The target is a DUF6948 domain-containing protein from Paracoccaceae.

Target sequence: MGDTAEKNKPVNFADPEWDGRLQIVLIRCYASGVHVGGLVRRDGREVVLANARRLWRWHTGGAGISLSEVSLTGIDRYRSRICAVVPKITLLDALEVIPMSDEAVASVMGAAVYKP

Starting antibody Fv, with heavy (HC) and light (LC) chains each numbered sequentially: VH: EVQLVQSGAEVKKPGASVKVSCKASGYTFTDYALYWVRQAPGQGLEWIGEIQTQIGFRNFNEKFKSRATLTVDTSTSTAYLELSSLRSEDTAVYYCAREDEDDYWGQGTLVTVSS VL: DIQMTQSPSSLSASVGDRVTITCKASQNVGSQVAWFQQKPGKAPKGLIYSASYLESGVPSRFSGSGSGTDFTLTISSLQPEDFATYYCQQYFSTIATFGQGTKVEIK

Predicted starting complex, target first:
């Protein structure tokens, strides 16, 4: 493997599925908000995510709040509030499961930690 | 008060590596991403890359991706930039900065690459 | 990479002048633009984020505007401490880029 290339990979959180094997999705829930994380499994409205971050507040780069835009191009990190990583979360009322582009994943997962 | 204190100046030969440290204080280190910028003498600012300090997620300017390594040590609240295979064009002041609505910058570290 | 092109590259102005610096992105970056001030021998200092929001402690004579590809930093009444080089930065892409800088000199 090349010199620095391997060292620049995302940090593995001790879950081998995180290291690029899981599809990263945005989940909108009815009552429990919006989450981005690795899709471990889905059964109806129940969704299990690995290394998930809650979007406490989100703004797109165009000053909008569309979750479709978030999934495509990410967030404005300075106007958005992205919570700390939770290693595993089970969401019980998921309404939308939206695959994230690579750019959107980097945008959200690189954001500073918001502590509500 | 928030402070980012960088390691001292370095003089290196072409082909060597350099590791610049950035020690943070005055805030919870893992709550903020850090990014690195360099400025060659008489030139503008060049973004190198960033690291989300809680989860280690990294993004790099493609120009540096093969030669740059970003790491953190959360026990000492210190971030590191390592740049390998140095060339004379890498002579610059290297800055770390905290990503937030209000930014904070380290004092800069001069790295000189000469034969 | 998204290029940020600043105009002008330098300008001369007097205390009290209104100064306008523009920045053009090579593609739509929404409002994800920041502005920085840098004095010789010093680290850059953030002024504006999200195109138009002032950072804490930045004097109200500084303002930013724009969205999409065209952005402007305005200093409404130039002060002696404002002679510096100014940079725009886009952070819409995960690879942030800076403009080449605009040097504001005393006339």
């Amino acid at each position: 493997m090349g010199d620095t290339a391997e060292k620049n990979k995302p940090v593995n959180f001790a879950d081998p599925e995180w290291d690029g094997r899981l599809q990263i999705v945005l989940i909108r829930c009815y009552a429990s908000g919006v989450h981005v994380g690795g899709l471990v499994r889905r059964d109806g409205r129940e969704v299990v995510l690995a290394n998930a971050r809650r979007l406490w507040r989100w703004h797109t780069g165009g000053a909008g709040i569309s979750l479709s835009e978030v999934s495509l191009t990410g967030i404005d990190r300075y106007r958005s509030r992205i919570c700390a990583v939770v290693p595993k979360i089970t969401l019980l009322d998921a309404l939308e499961v939206i695959p994230m582009s690579d750019e959107a994943v980097a945008s959200v997962m690189g954001a500073a930690v918001y502590k509500p | 008060e928030v402070q980012l204190v960088q390691s001292g100046a370095e003089v290196k030969k072409p082909g060597a590596s350099v590791k610049v440290s950035c020690k943070a204080s005055g805030y919870t280190f893992t709550d903020y991403a850090l990014y690195w910028v360099r400025q060659a003498p008489g030139q503008g600012l060049e973004w190198i890359g960033e690291i989300q300090t809680q989860i280690g997620f990294r993004n790099f300017n493609e120009k540096f991706k093969s030669r740059a390594t970003l790491t953190v040590d959360t026990s000492t609240s210190t971030a590191y930039l390592e740049l390998s295979s140095l060339r004379s064009e890498d002579t610059a002041v290297y800055y770390c900065a905290r990503e937030d609505e209000d930014d904070y910058w380290g004092q800069g570290t001069l790295v000189t690459v000469s034969s | 990479d998204i290029q940020m092109t600043q105009s002008p590259s330098s300008l001369s102005a007097s205390v009290g002048d209104r100064v306008t610096i523009t920045c053009k992105a090579s593609q739509n970056v929404g409002s994800q633009v920041a502005w920085f001030q840098q004095k010789p021998g010093k680290a850059p200092k953030g002024l504006i984020y999200s195109a138009s929001y002032l950072e804490s402690g930045v004097p109200s004579r500084f303002s930013g505007s724009g969205s999409g590809t065209d952005f402007t930093l305005t200093i409404s009444s130039l002060q002696p401490e404002d002679f510096a080089t100014y940079y725009c930065q886009q952070y819409f892409s995960t690879i942030a880029t800076f403009g080449q800088g605009t040097k504001v000199e005393i006339k």

All structures and binding outcomes here are predictions of interface quality, with no experiment behind them.

## Mutant 1: LC S31G

Predicted binding by the LC S31G mutant resembles that of the starting design, which remains the running best. This CDR-L1 position hydrogen bonds to target G61 backbone to backbone, an interaction that glycine makes as readily as serine.

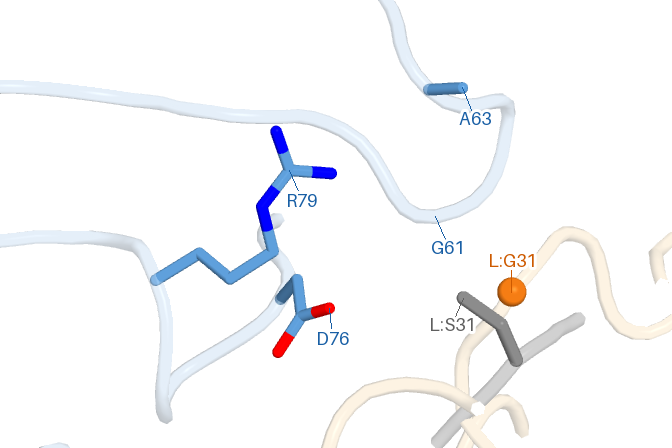
LC S31G near target G61, A63, D76 and R79, with the old side chain gray, the new one orange and target residues blue. These views use one predicted model apiece and draw its polar contacts as dashes; the description keeps to bonds found in a majority of the models.

## Mutant 2: HC E99Q

When HC E99Q is introduced, the modelled complex is much tighter, and this mutant becomes the running best. The CDR-H3 glutamate forms a salt bridge with target R77 and rests against Y78, whereas glutamine keeps only the Y78 contact. Since HC E50 also pairs with R77, a second carboxylate may cost more to bury than it returns. Contacts also rearrange elsewhere: HC I55 reaches target N51 and LC Y53 hydrogen bonds to target R79, while LC T94 loses its bond to target E103.

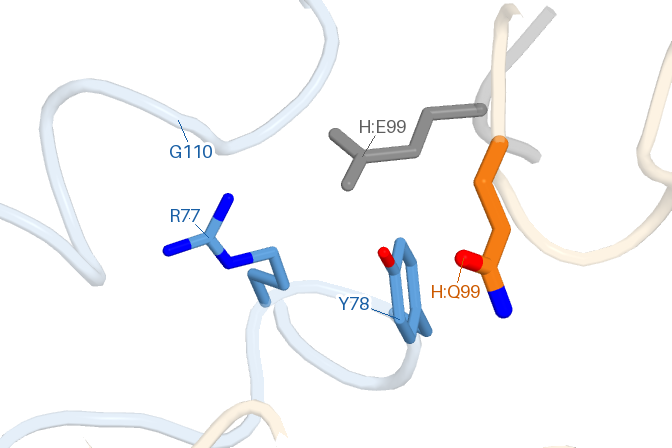
HC E99Q with target R77, Y78 and G110.

## Mutant 3: HC Q54L + HC D100M + LC Q32R + LC S50Y

With these four substitutions, the binder is predicted to grip the target far worse, and the model cannot place it reliably. In the running best, HC Q54 hydrogen bonds to the backbone of target V85 and LC S50 to target D76, while the other two positions only graze the target. Lost bonds or added bulk could be responsible, but no single substitution can be blamed.

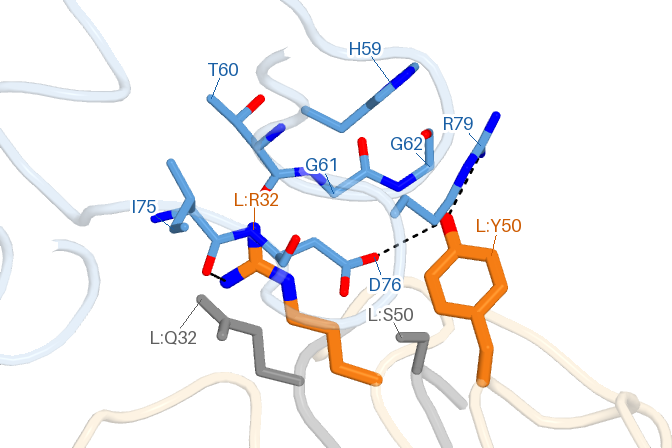
LC Q32R and LC S50Y near target G61, I75, D76 and R79.

## Mutant 4: HC D31S

In this model, HC D31S appears to leave the binder worse at binding. Serine preserves this CDR-H1 position's backbone hydrogen bond and packing with target V113, but cannot form the salt bridge with K115. The negative charge therefore seems useful.

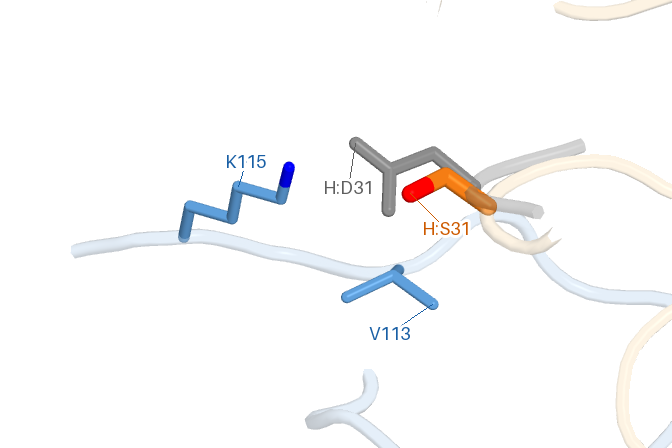
HC D31S with target V113 and K115.

## Mutant 5: HC Q52F + HC I55S + HC R58T + LC S31T

Predicted binding by this mutant trails that of the running best. In CDR-H2, HC F52 settles against target M109 and G110, but HC S55 gives up the isoleucine's contact with target N51. HC 58 stays out of contact, and LC T31 retains the bonds to target G61. The pose shifts and HC F57 leaves target V105, A106 and M109, a loss of hydrophobic packing that may outweigh the gain.

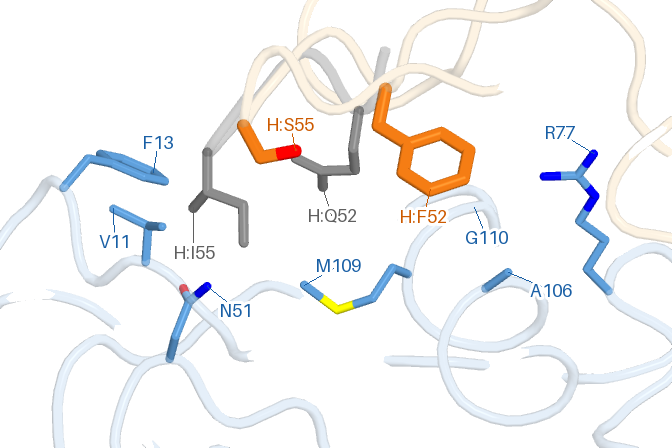
HC I55S and HC Q52F near target F13, N51, M109 and G110.

## Mutant 6: HC D100G

When HC D100G is introduced, the complex is computed to be tighter, giving a new running best. The aspartate only brushes target Y78 and A112, and glycine hardly reaches Y78. Next door, HC Q99 trades its packing against Y78 for a hydrogen bond to target R77. Removing an unpaired charge and loosening CDR-H3 may let that neighbor settle more favorably.

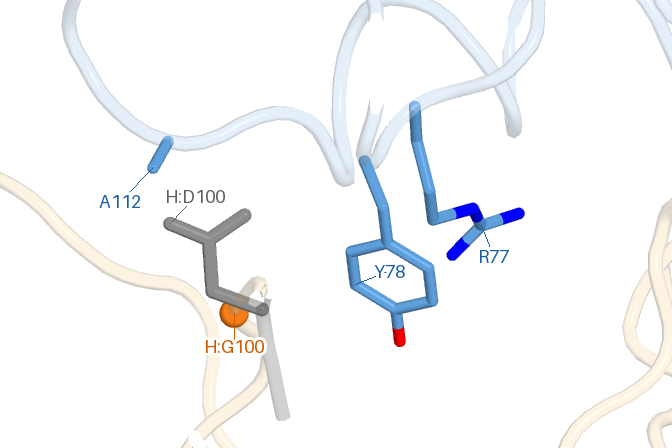
HC D100G with target R77, Y78 and A112.

## Mutant 7: LC G30L

With LC G30L, the binder is expected to grip the target about as well as before, so the running best stands. Leucine turns a glancing contact with target G61 into real packing, but a glycine offers little surface to bury.

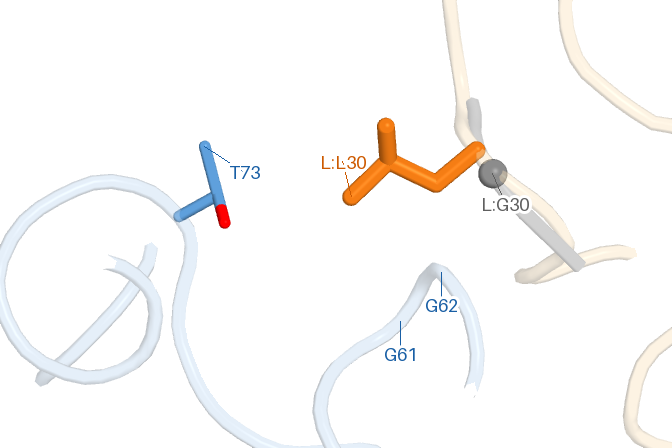
LC G30L with target G61, G62 and T73.

## Mutant 8: HC I55N

In this model, HC I55N appears to leave the binder far worse at binding. Isoleucine lies against target N51 and shares a backbone hydrogen bond with W18. Asparagine loses both and merely skims target F13, W18, V85 and M109. These nonpolar neighbors probably suit an amide poorly, and a new bond from HC Q52 to the target M109 backbone does not compensate.

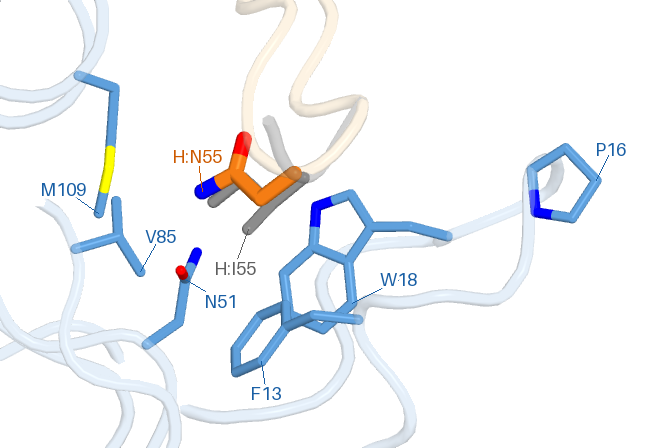
HC I55N among target F13, W18, N51, V85 and M109.

## Mutant 9: LC Y91N

Predicted binding by the LC Y91N mutant falls far behind that of the running best. The CDR-L3 tyrosine lies against target R77 and Y78, both natural partners for an aromatic ring, while the shorter asparagine scarcely reaches Y78. Despite some new contacts, HC I55, HC F57 and LC Y53 each lose one, suggesting that the ring helps seat the whole interface.

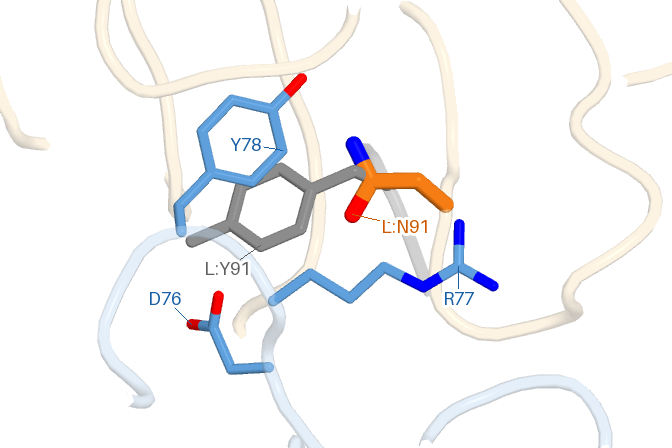
LC Y91N with target D76, R77 and Y78.

## Mutant 10: HC D31G

When HC D31G is introduced, the predicted complex is weaker. The backbone bond to target V113 survives, but the packing against it and the salt bridge to K115 disappear. Serine and glycine both lose that salt bridge, making it the likeliest common cause.

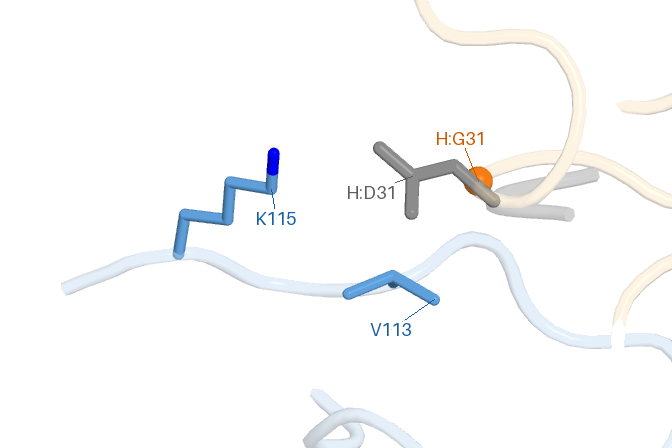
HC D31G with target V113 and K115.

## Mutant 11: LC S50R

With LC S50R, the modelled grip is far worse, and no dependable binding arrangement emerges. The small CDR-L2 serine hydrogen bonds to target D76 and fits against R79. Arginine might in principle pair with D76, but it probably crowds the site and repels R79.

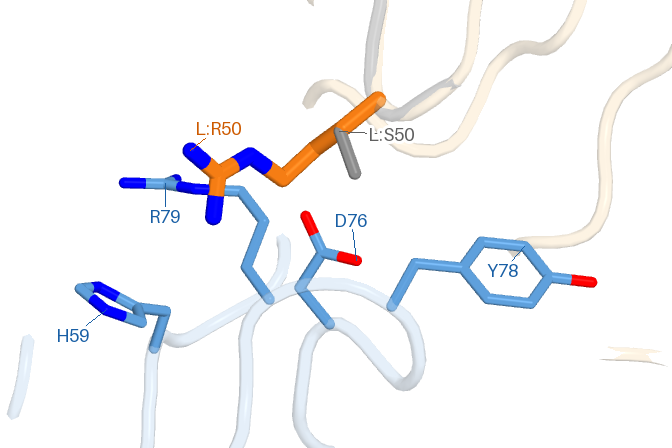
LC S50R laid onto the running best's pose, with target H59, D76, Y78 and R79.

## Mutant 12: HC T28V + HC G100S + LC S50V + LC Y91W

In this model, these substitutions appear to leave the binder worse at binding. HC 28 remains marginal, and HC S100 gains a backbone hydrogen bond to target Y78. LC V50 also touches Y78 but forfeits the serine's contacts with target D76 and R79, and LC Y53 lets go of R79 too. LC W91 only grazes target R77. The light chain losses plausibly dominate, though their shares cannot be separated.

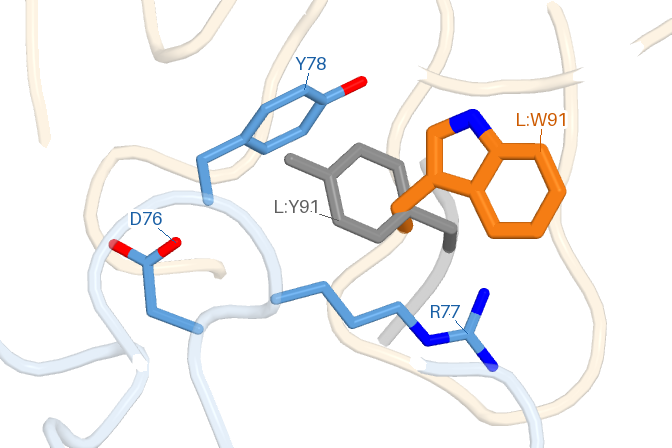
LC Y91W with target D76, R77 and Y78.

## Mutant 13: HC Y32P + HC I55Y + LC G30P + LC S93G

Predicted binding by this mutant trails the running best by a wide margin. HC P32 loses most of the tyrosine's contact with target A112, and HC Y55 exchanges target W18 and N51 for packing and a hydrogen bond at V85. LC P30 meets target G61, while LC 93 stays peripheral. The pose moves, and LC Y91 parts from target R77. Either the prolines or the larger ring could be distorting the fit.

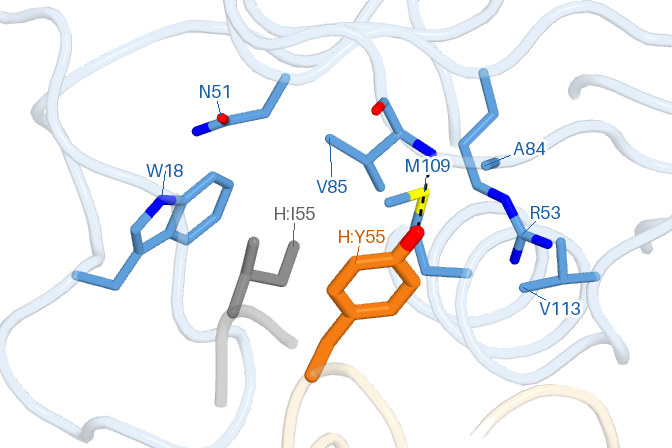
HC I55Y near target W18, N51, V85 and M109.

## Mutant 14: HC Q52I

When HC Q52I is introduced, the computed complex is weaker. Both side chains lie against target M109. Elsewhere, HC F57 loses target A106 and HC Q99 gains packing against target R77. The branched isoleucine may disturb CDR-H2, but the contacts offer no clear explanation.

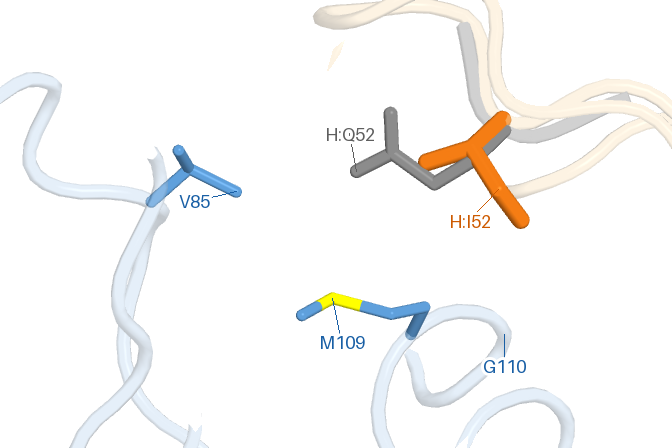
HC Q52I with target V85, M109 and G110.

## Mutant 15: LC F92H

With LC F92H, the binder is predicted to grip the target far worse. The CDR-L3 phenylalanine rests on target T73, whereas the smaller, more polar histidine holds no lasting contact. HC I55, LC Y53 and LC Y91 also lose interactions, so this hydrophobic ring may steady the wider interface.

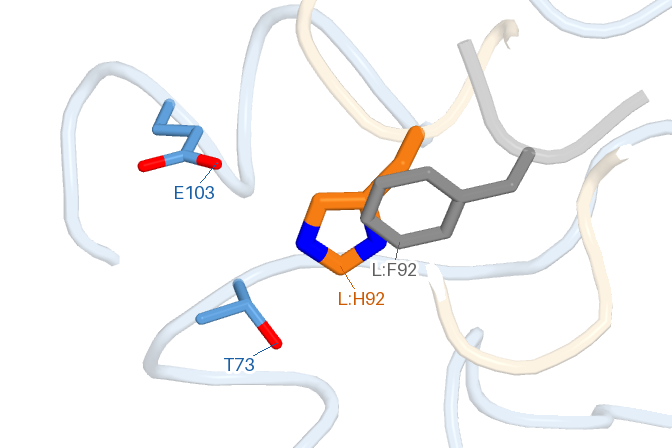
LC F92H with target T73 and E103.

## Mutant 16: HC F57W + LC G30L + LC Q32K + LC T94A

In this model, these substitutions appear to leave the binder better at binding, and the mutant becomes the running best. HC W57 still covers the helical target residues V105, A106 and M109, though no longer W18. LC K32 replaces packing against target G61 with hydrogen bonds to the backbone of T73 and I75, whose carbonyls suit its amino group. LC L30 contacts target G61, and LC A94 keeps target D102 but releases E103. LC G30L alone made little difference, so the gain probably involves the others, none of which is tested singly.

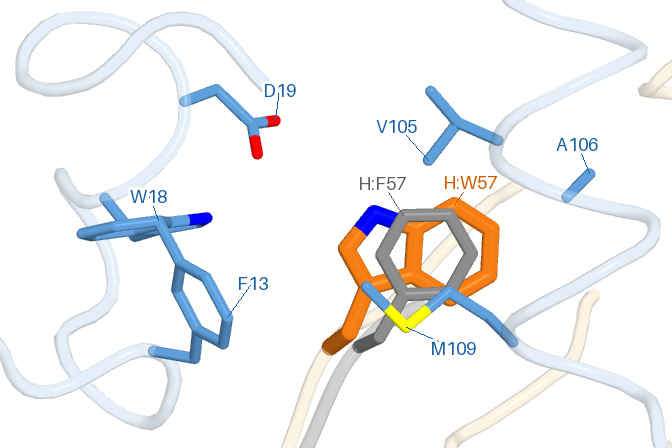
HC F57W near target W18, V105, A106 and M109.

## Mutant 17: HC E101H

Predicted binding by the HC E101H mutant resembles that of the running best, so the substitution is not kept. The CDR-H3 glutamate hardly meets target Y78, while histidine lies against it and hydrogen bonds to its backbone. However, target R77 loses its salt bridge with HC E50 and its hydrogen bond with HC Q99, and the changes seem to cancel.

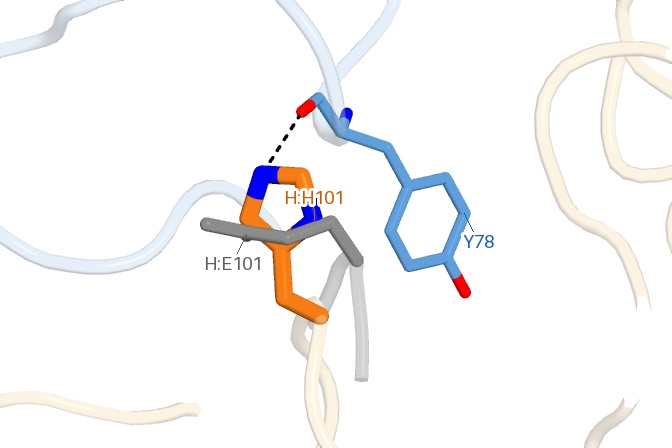
HC E101H with target Y78.

## What the target wants

The overall best is mutant 16, predicted to bind far better than the starting design. It carries HC F57W + HC E99Q + HC D100G + LC G30L + LC Q32K + LC T94A.

Final sequence: VH: EVQLVQSGAEVKKPGASVKVSCKASGYTFTDYALYWVRQAPGQGLEWIGEIQTQIGWRNFNEKFKSRATLTVDTSTSTAYLELSSLRSEDTAVYYCARQGEDDYWGQGTLVTVSS VL: DIQMTQSPSSLSASVGDRVTITCKASQNVLSKVAWFQQKPGKAPKGLIYSASYLESGVPSRFSGSGSGTDFTLTISSLQPEDFATYYCQQYFSAIATFGQGTKVEIK

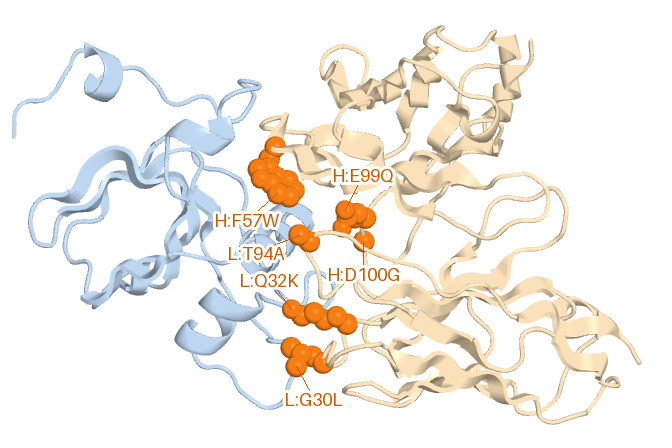
The final complex, with the target pale blue, the binder pale orange and side chains that differ from the start shown as orange spheres.

Around the target loop from T73 to R79, the predictions favor tyrosine at LC 91, phenylalanine at LC 92 and a small hydrogen-bonding serine at LC 50. Target R77 is met by glutamate at HC 50 and preferably a neutral glutamine at HC 99, with glycine beside it at HC 100. Lysine at LC 32 fits the loop's backbone, although its separate contribution is unknown.

On the nonpolar surface of target F13, V85, V105, A106 and M109, the predictions favor isoleucine at HC 55 and an aromatic ring at HC 57, with glutamine retained at HC 52. Aspartate at HC 31 supplies the charge that complements target K115.

The modelled results argue against removing that charge, placing small polar side chains at HC 55, LC 91 or LC 92, or putting a bulky cation at LC 50. Added contacts at LC 30 or HC 101 bring no predicted benefit on their own.